Nanobody mutations against a DUF4031 domain-containing protein

Target, a DUF4031 domain-containing protein from Actinomycetes: MTLYIDPPNWPGHGRMWSHLVSDVSFEELHAGAAAIGCPPRAFDGDHYDIPAERYADAVAAGAVEVGSKELVQRLTAAGLRRPKGRPRA

Starting nanobody binder, numbered sequentially along the chain: EVQLQESGGGLVQAGGSLRLSCAASGSSISNYFVGWYRQAPGKQREVVAVITPTGLAFYVDSVKGRFTISRDNAKNTVYLQMNSLKPEDTAVYYCNVIDVEEGRLSEWGKGTLVTVSS

Predicted complex (target, then binder):
Amino acid sequence: MTLYIDPPNWPGHGRMWSHLVSDVSFEELHAGAAAIGCPPRAFDGDHYDIPAERYADAVAAGAVEVGSKELVQRLTAAGLRRPKGRPRA
Amino acid sequence: EVQLQESGGGLVQAGGSLRLSCAASGSSISNYFVGWYRQAPGKQREVVAVITPTGLAFYVDSVKGRFTISRDNAKNTVYLQMNSLKPEDTAVYYCNVIDVEEGRLSEWGKGTLVTVSS
Repeated sequence: MTLYIDPPNWPGHGRMWSHLVSDVSFEELHAGAAAIGCPPRAFDGDHYDIPAERYADAVAAGAVEVGSKELVQRLTAAGLRRPKGRPRA
Repeated sequence: EVQLQESGGGLVQAGGSLRLSCAASGSSISNYFVGWYRQAPGKQREVVAVITPTGLAFYVDSVKGRFTISRDNAKNTVYLQMNSLKPEDTAVYYCNVIDVEEGRLSEWGKGTLVTVSS
């Protein structure tokens, strides 16, 4: 099991953010994120939002650093991609 | 809702073993992620291990190779086998249901105290 994380280059709410994903399953993502200490509410569709302050913790816990384009490519190839602009119902 | 009760803690010498139990009642936990957590005096509660509904297990680095999380859905129970215990493992241990759909944890129980003497 391997989780992937992009650099904390995404601004929001006065902070910088990374995205944590799995290229295998949401089951792996949820369990791996919990083991890193991410709160369940940080999940957003197909990823966990990781604040810059916790980026080093995620990498130390085994998340593999990749660029944002590669992160989306891995999600798409695994069939896990959930674009944010699309309503559920 | 689901009620969780931790048991199996105690005093043990460094290098020893303990098995903790997380017994659930009220409803089945077979479809939930379940986590073991610990809280040492003066510190924040931290995750130790997580098990998925399908039985995949995830561990923090400090316990990998020493602790094993498992589930027995027929008994509605999750276990934490703790081997090669160190004084640093001394804490109150808690289990909790991780509700990924609602984005929250269940209510915390009383926990079970593990004391590892040097």

All structures and binding effects described here were computed, not measured.

Mutant 1. The binder received Pro53Arg and Phe58Met in CDR2 and Gly103Tyr in CDR3. Phe58 had packed against target Met1, Glu28 and Ala31, while Pro53 grazed target Glu27 and Gly103 grazed Pro40 and Arg41. Predicted affinity came out far behind the starting design's. No reliable complex emerged, though losing a flat ring against the target helix may have contributed.

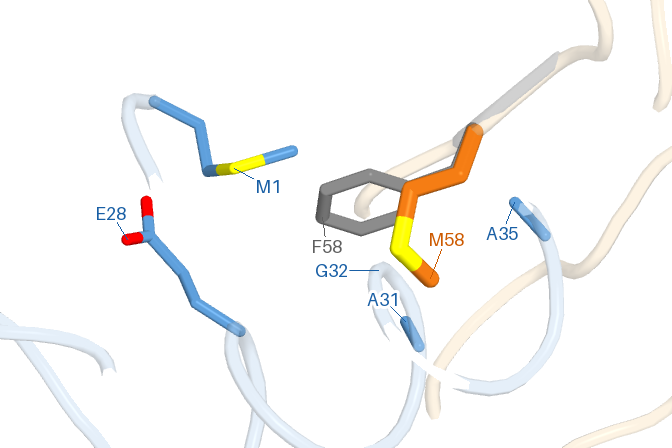
Phe58Met overlaid on the earlier pose near target Met1, Glu28 and Ala31, with the old side chain gray, the new orange and the target blue. These views use one predicted model apiece and draw its polar contacts as dashes; only those that persist from model to model count as bonds in the text.

Mutant 2. Thr52Ser, Thr54Ser and Gly103Lys changed two CDR2 hydrogen-bond partners of target Glu27 and the glycine beside target Pro40. This mutant probably bound far better, and became the working design. Both serines kept the hydrogen bonds. Lys103 lay against target Pro40 and Arg41 and hydrogen-bonded to the backbone of Phe43. Its reach plausibly added an anchor, although its effect was not separated from the serines'.

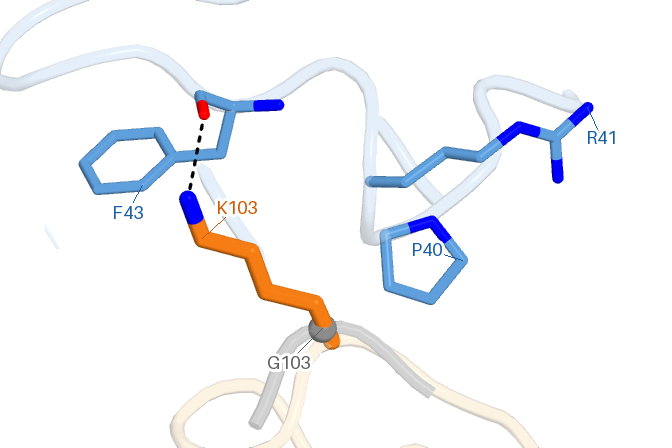
Gly103Lys with target Pro40, Arg41 and Phe43.

Mutant 3. Ser52Trp, Pro53Tyr and Leu56Asn replaced residues touching target Glu27 (Leu56 also met Met1), and Lys103Glu replaced the partner of target Phe43. Predicted affinity went down sharply, and the binding position became uncertain. Two large rings may have crowded Glu27, and glutamate cannot donate a side-chain hydrogen bond as lysine can.

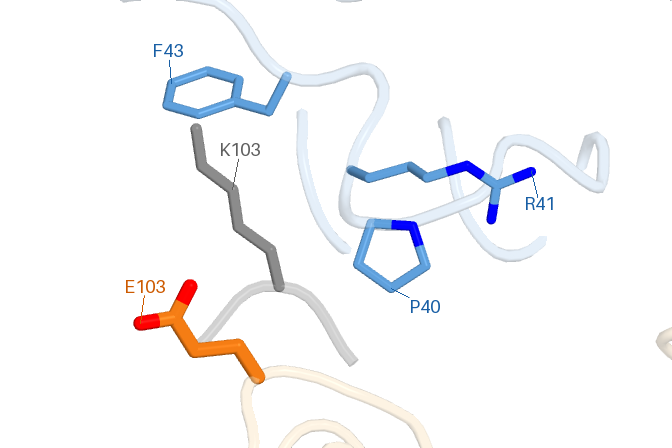
Lys103Glu overlaid on the earlier pose near target Pro40, Arg41 and Phe43.

Mutant 4. Pro53Leu and Ser54Thr altered contacts with target Glu27, while Ile98Leu and Arg104Lys altered CDR3 residues brushing target Pro40. The modelled interface was much less stable. Thr54 kept the hydrogen bonds and Leu98 packed on Pro40, but Leu53 only skimmed Glu27. These small shifts hardly explained the loss; proline may have been shaping the loop.

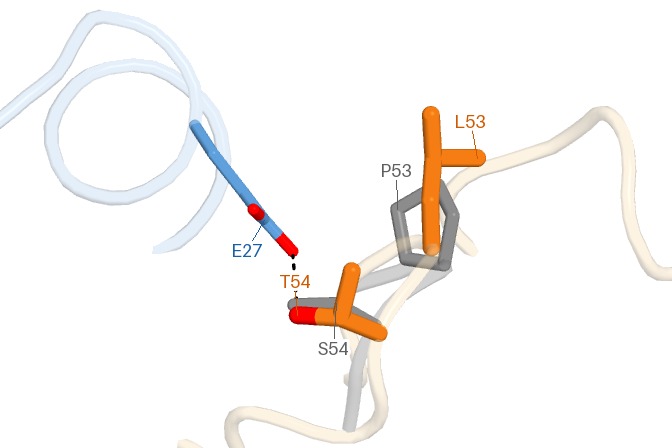
Ser54Thr and Pro53Leu beside target Glu27.

Mutant 5. Phe33Trp enlarged the CDR1 ring lying on target Glu27, His30 and Ala31. Ser54Phe removed a hydroxyl bonded to Glu27, and Arg104Gly removed a faint contact with target Pro40. The binding prediction was a large loss, with no dependable placement. Added bulk and a missing donor at the carboxylate were plausible causes.

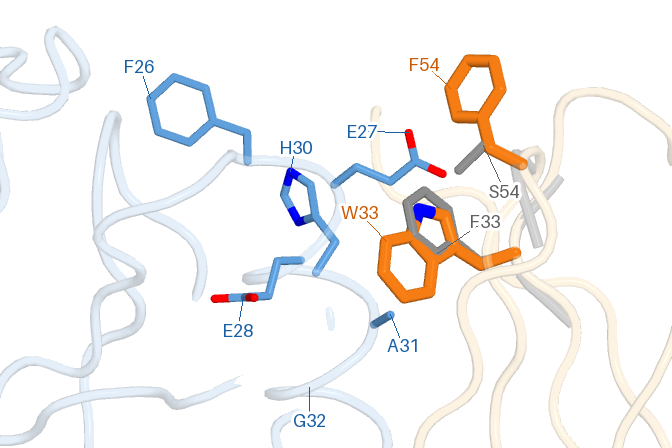
Phe33Trp and Ser54Phe overlaid on the earlier pose near target Glu27, His30 and Ala31.

Mutant 6. Phe33Tyr added a hydroxyl to that same ring, Ser52Gly removed one bonded to target Glu27, and Tyr59Phe changed a residue without steady target contact. Predicted affinity came out about even with the working design, which was retained. Tyr33 kept the ring's contacts, while Gly52 hardly reached Glu27. The hydrogen bond from position 52 thus seemed dispensable, at least in this combination.

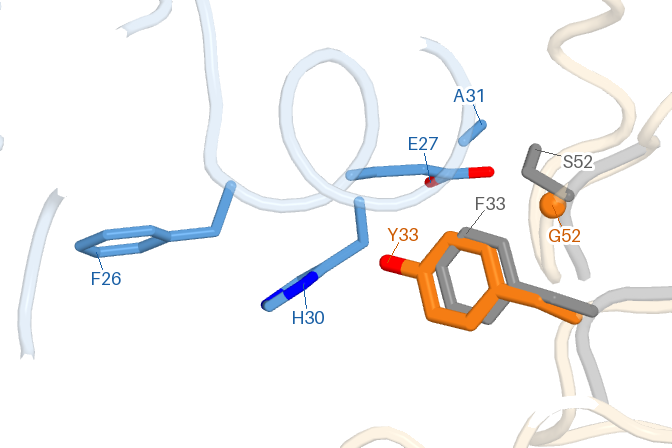
Phe33Tyr and Ser52Gly with target Glu27, His30 and Ala31.

Mutant 7. Phe33Asn, Pro53Ala and Leu56Met changed three residues packed around target Glu27, and Lys103Arg changed the contact with target Pro40, Arg41 and Phe43. The mutant probably bound far worse and had no convincing pose. Arginine preserved the charge, but asparagine presumably could not cover the helix as a ring had.

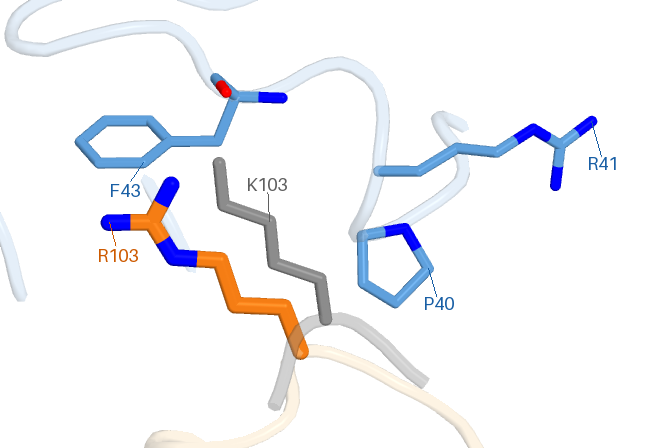
Lys103Arg overlaid on the earlier pose near target Pro40, Arg41 and Phe43.

Mutant 8. Leu56Val shortened a contact with target Met1 and Glu27, Phe58His changed the ring over target Met1, Glu28, Ala31 and Gly32, and Ile98Met changed a residue grazing target Ala34 and Pro40. Computed affinity fell steeply, leaving the docking unresolved. Smaller, more polar histidine may have suited the exposed alanine and glycine surface poorly.

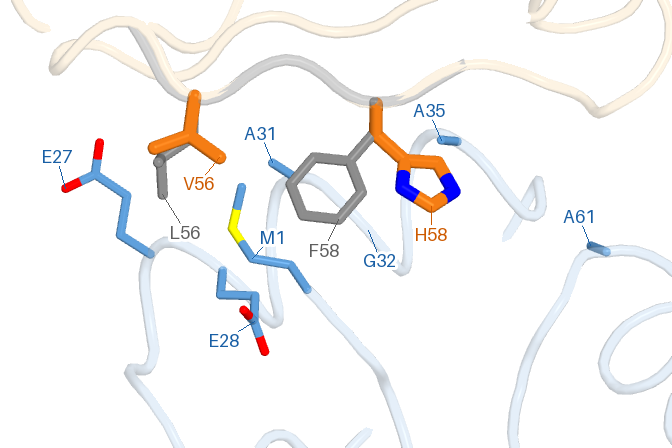
Phe58His and Leu56Val overlaid on the earlier pose near target Met1, Glu27, Glu28 and Ala31.

Mutant 9. Leu56Lys put a charge where leucine had met target Met1 and Glu27. Ile98Val, Asp99Ile and Leu105Met changed residues around target Pro40, of which only Leu105 had packed firmly. The interface was predicted to be far less stable, and no pose was trustworthy. Any attraction between lysine and the target's glutamates apparently failed to offset the other changes.

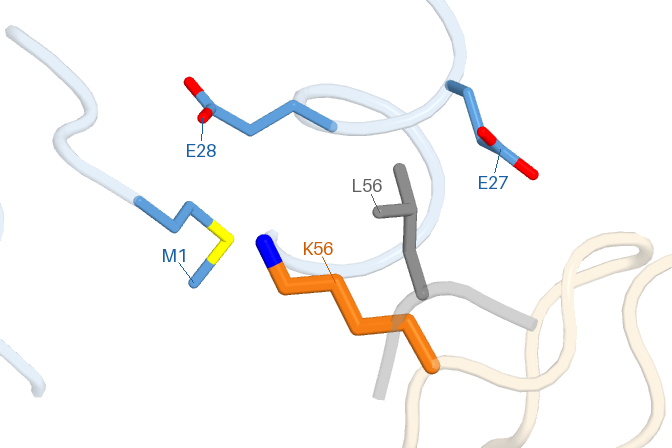
Leu56Lys with target Met1, Glu27 and Glu28.

Mutant 10. Pro53Gly, Phe58Ile and Val100Thr altered contacts with target Glu27, the Ala31 patch and His30, respectively, alongside Tyr59Phe outside the interface. The prediction was a heavy loss of binding, without a settled complex. Tyr59Phe had been tolerated in mutant 6, so a looser loop, the missing ring or the polar threonine seemed likelier causes.

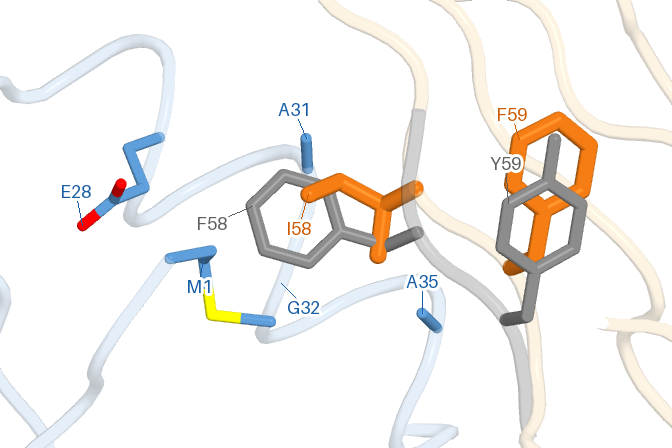
Phe58Ile and Tyr59Phe with target Met1, Glu28, Ala31 and Gly32.

Mutant 11. Phe33Trp and Phe58Met replaced both rings touching target Ala31, Ser52Gly removed a bond to target Glu27, and Asp99Glu lengthened a residue skimming target Pro40. Predicted affinity came out far behind the working design's, with no reliable pose. Since mutant 6 had accommodated Gly52, suspicion fell mainly on the ring changes.

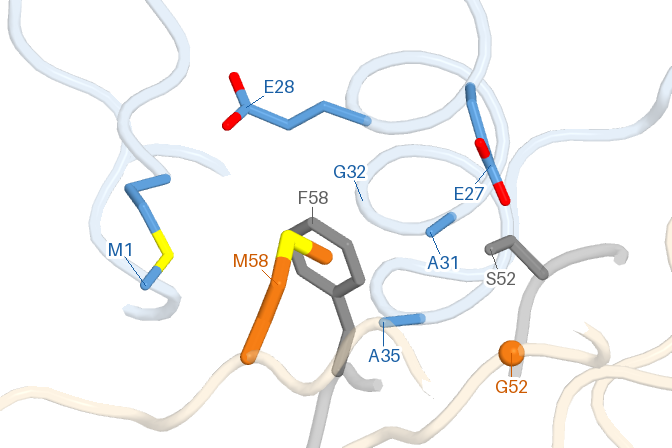
Phe58Met and Ser52Gly with target Met1, Glu27, Glu28 and Ala31.

Mutant 12. Val50Pro replaced a contact with target Ala31, Ala34 and Ala35. Ser52Thr and Pro53Leu changed partners of target Glu27, and Phe58Tyr added a hydroxyl to the ring over target Gly32. Binding was probably far worse, and no clear arrangement emerged. Proline lacks a backbone NH and may have disrupted the strand carrying position 50.

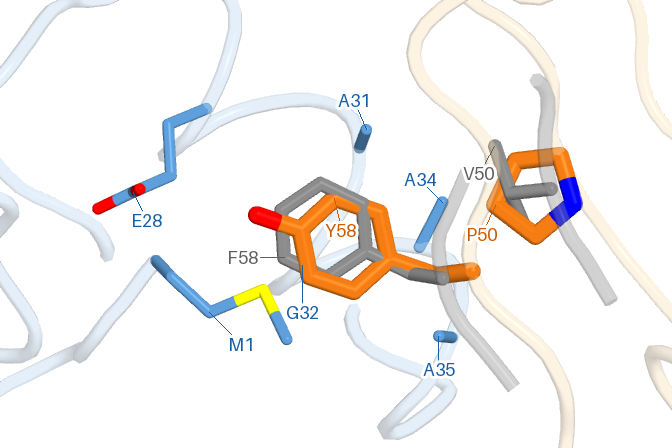
Phe58Tyr and Val50Pro with target Ala31, Gly32, Ala34 and Ala35.

Mutant 13. Ser52Thr and Pro53Leu, beside target Glu27, were combined with Lys103Leu and Arg104Lys, beside target Pro40. Expected affinity dropped greatly, and the binder could not be placed with confidence. Thr52 had bonded to Glu27 in the starting design, so losing the proline or the lysine's bond to target Phe43 was the likelier problem.

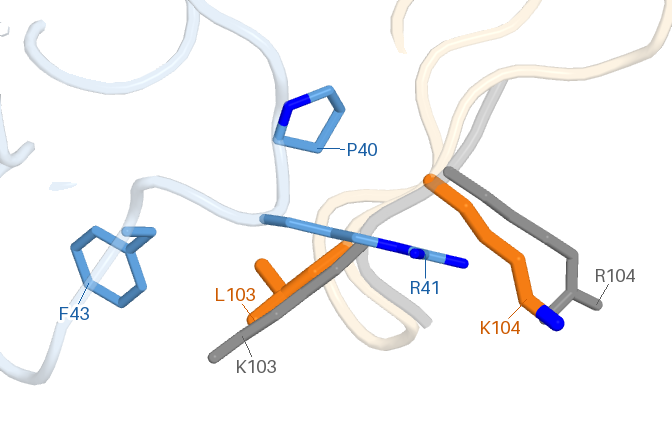
Lys103Leu and Arg104Lys with target Pro40, Arg41 and Phe43.

Mutant 14. Ser54Asp replaced a donor to target Glu27, Phe58Leu replaced the ring on the target's Ala31 patch, and Tyr59Trp enlarged a residue with no steady contact. The modelled interface was far less stable and its geometry uncertain. Aspartate would be expected to repel Glu27, and leucine offered less flat packing surface.

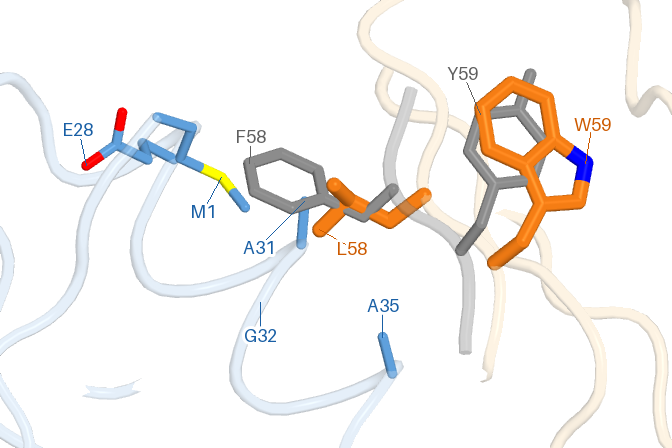
Phe58Leu and Tyr59Trp with target Met1, Glu28, Ala31 and Gly32.

Mutant 15. Phe33Tyr and Val100Ile enlarged residues on target His30, Leu105Tyr put a ring where leucine had met target Pro40, and Ser106Gly changed a residue without steady contact. The binding prediction was a gain, and all four mutations entered the working design. Tyr33, Ile100 and Tyr105 kept their predecessors' partners, and binder Ile98 now packed on Pro40. Fuller coverage of His30 and Pro40 may have helped, as aromatic rings pair well with proline, but no mutation was isolated.

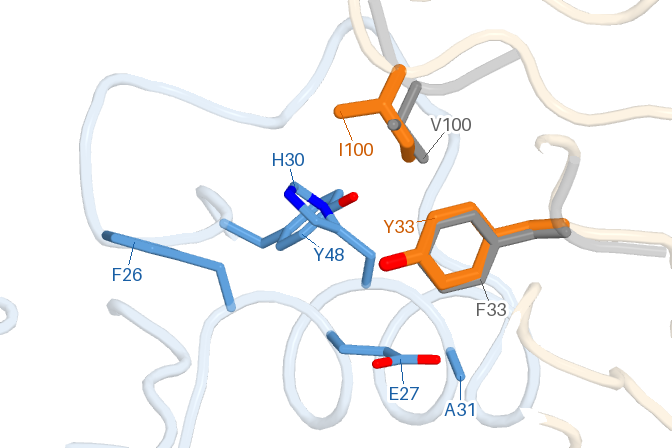
Phe33Tyr and Val100Ile with target Glu27, His30 and Ala31.

Mutant 16. Val50Ile and Phe58Gly changed residues on target Ala31 and its neighbors, while Pro53Glu and Leu56Ile changed residues on target Glu27. Predicted affinity came out far behind the new working design's. Ile50 lost Ala31, Gly58 merely brushed target Ala35, and Glu53 sat close to the like-charged Glu27, which Ile56 still touched. Lost packing and repulsion probably outweighed a new hydrogen bond from binder Tyr33 to Glu27's backbone.

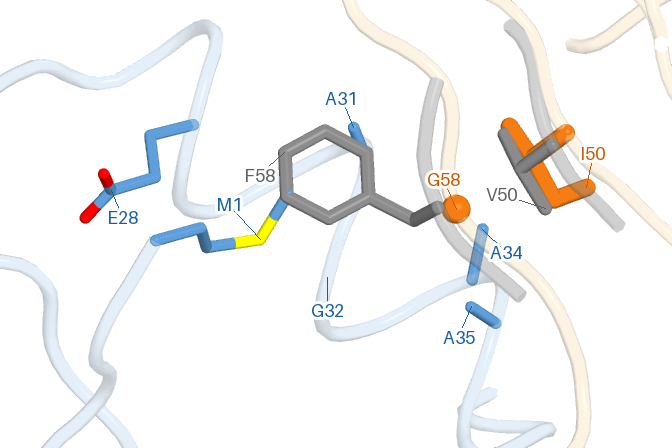
Val50Ile and Phe58Gly with target Ala31, Gly32, Ala34 and Ala35.

Mutant 17. Leu56Arg and Phe58Asn made polar the contacts with target Glu27 and the Ala31 patch, while Arg104Trp and Tyr105Phe changed neighbors of target Pro40. The mutant probably bound much worse, and no credible complex formed. Losing nonpolar cover over the helix was a plausible reason.

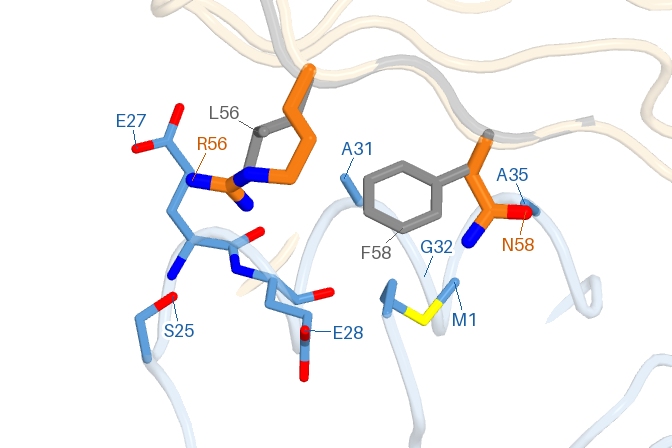
Phe58Asn and Leu56Arg overlaid on the earlier pose near target Met1, Glu27, Glu28 and Ala31.

Mutant 18. Phe58Trp enlarged the ring over target Ala31 and Gly32, and Arg104Phe and Tyr105Phe altered light and firm contacts, respectively, with target Pro40. Predicted affinity went down markedly, with no well-defined pose. Aromatic character at 58 may not suffice without the right shape, though the CDR3 mutations could also have been responsible.

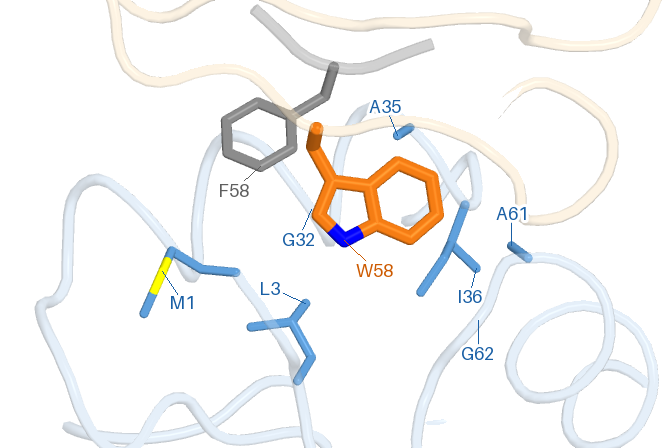
Phe58Trp with target Met1, Gly32 and Ala35.

Mutant 19. Ser52Tyr and Leu56Gly changed two partners of target Glu27, and Ile98Val shortened a residue packed on target Pro40. The computed interface was far less stable, and the binder's position was unclear. Tyrosine may have overfilled a site that had accommodated glycine, serine and threonine, while the other mutations removed packing surface.

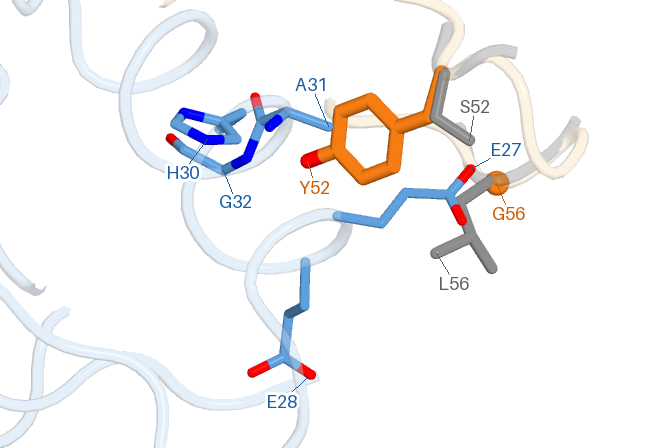
Ser52Tyr and Leu56Gly overlaid on the earlier pose near target Glu27, Glu28 and Ala31.

The best design was mutant 15, carrying Phe33Tyr, Thr52Ser, Thr54Ser, Val100Ile, Gly103Lys, Leu105Tyr and Ser106Gly. It had a confidently modelled interface and was predicted to bind far better than the starting design.

Final sequence: EVQLQESGGGLVQAGGSLRLSCAASGSSISNYYVGWYRQAPGKQREVVAVISPSGLAFYVDSVKGRFTISRDNAKNTVYLQMNSLKPEDTAVYYCNVIDIEEKRYGEWGKGTLVTVSS

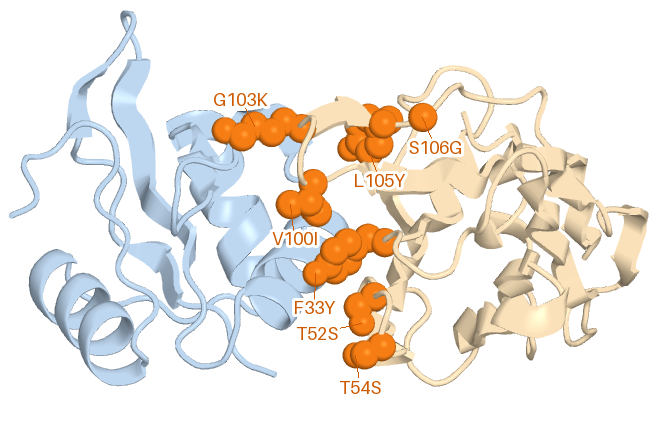
The whole final complex, with the target pale blue, the binder pale orange and the side chains differing from the start as orange spheres.

The predictions favored a binder covering both the target helix from Glu27 to Ala35 and the loop from Pro40 to Phe43. Target Glu27 suited small residues at binder positions 52 and 54, especially a hydroxyl at 54, flanked by Pro53 and Leu56. The helix face suited phenylalanine or tyrosine at binder position 33, Phe58 over target Ala31 and Gly32, Val47 and Val50 against its alanines, and isoleucine or valine at 100 against target His30. Around target Pro40, the predictions favored binder Ile98, Tyr105 and Lys103, the last reaching the backbone of target Phe43.

They disfavored bulky or acidic side chains beside target Glu27, and every mutant that replaced binder Pro53, Leu56 or Phe58 was predicted to bind far worse. Because mutations always came in groups, these preferences remained inferences about individual positions.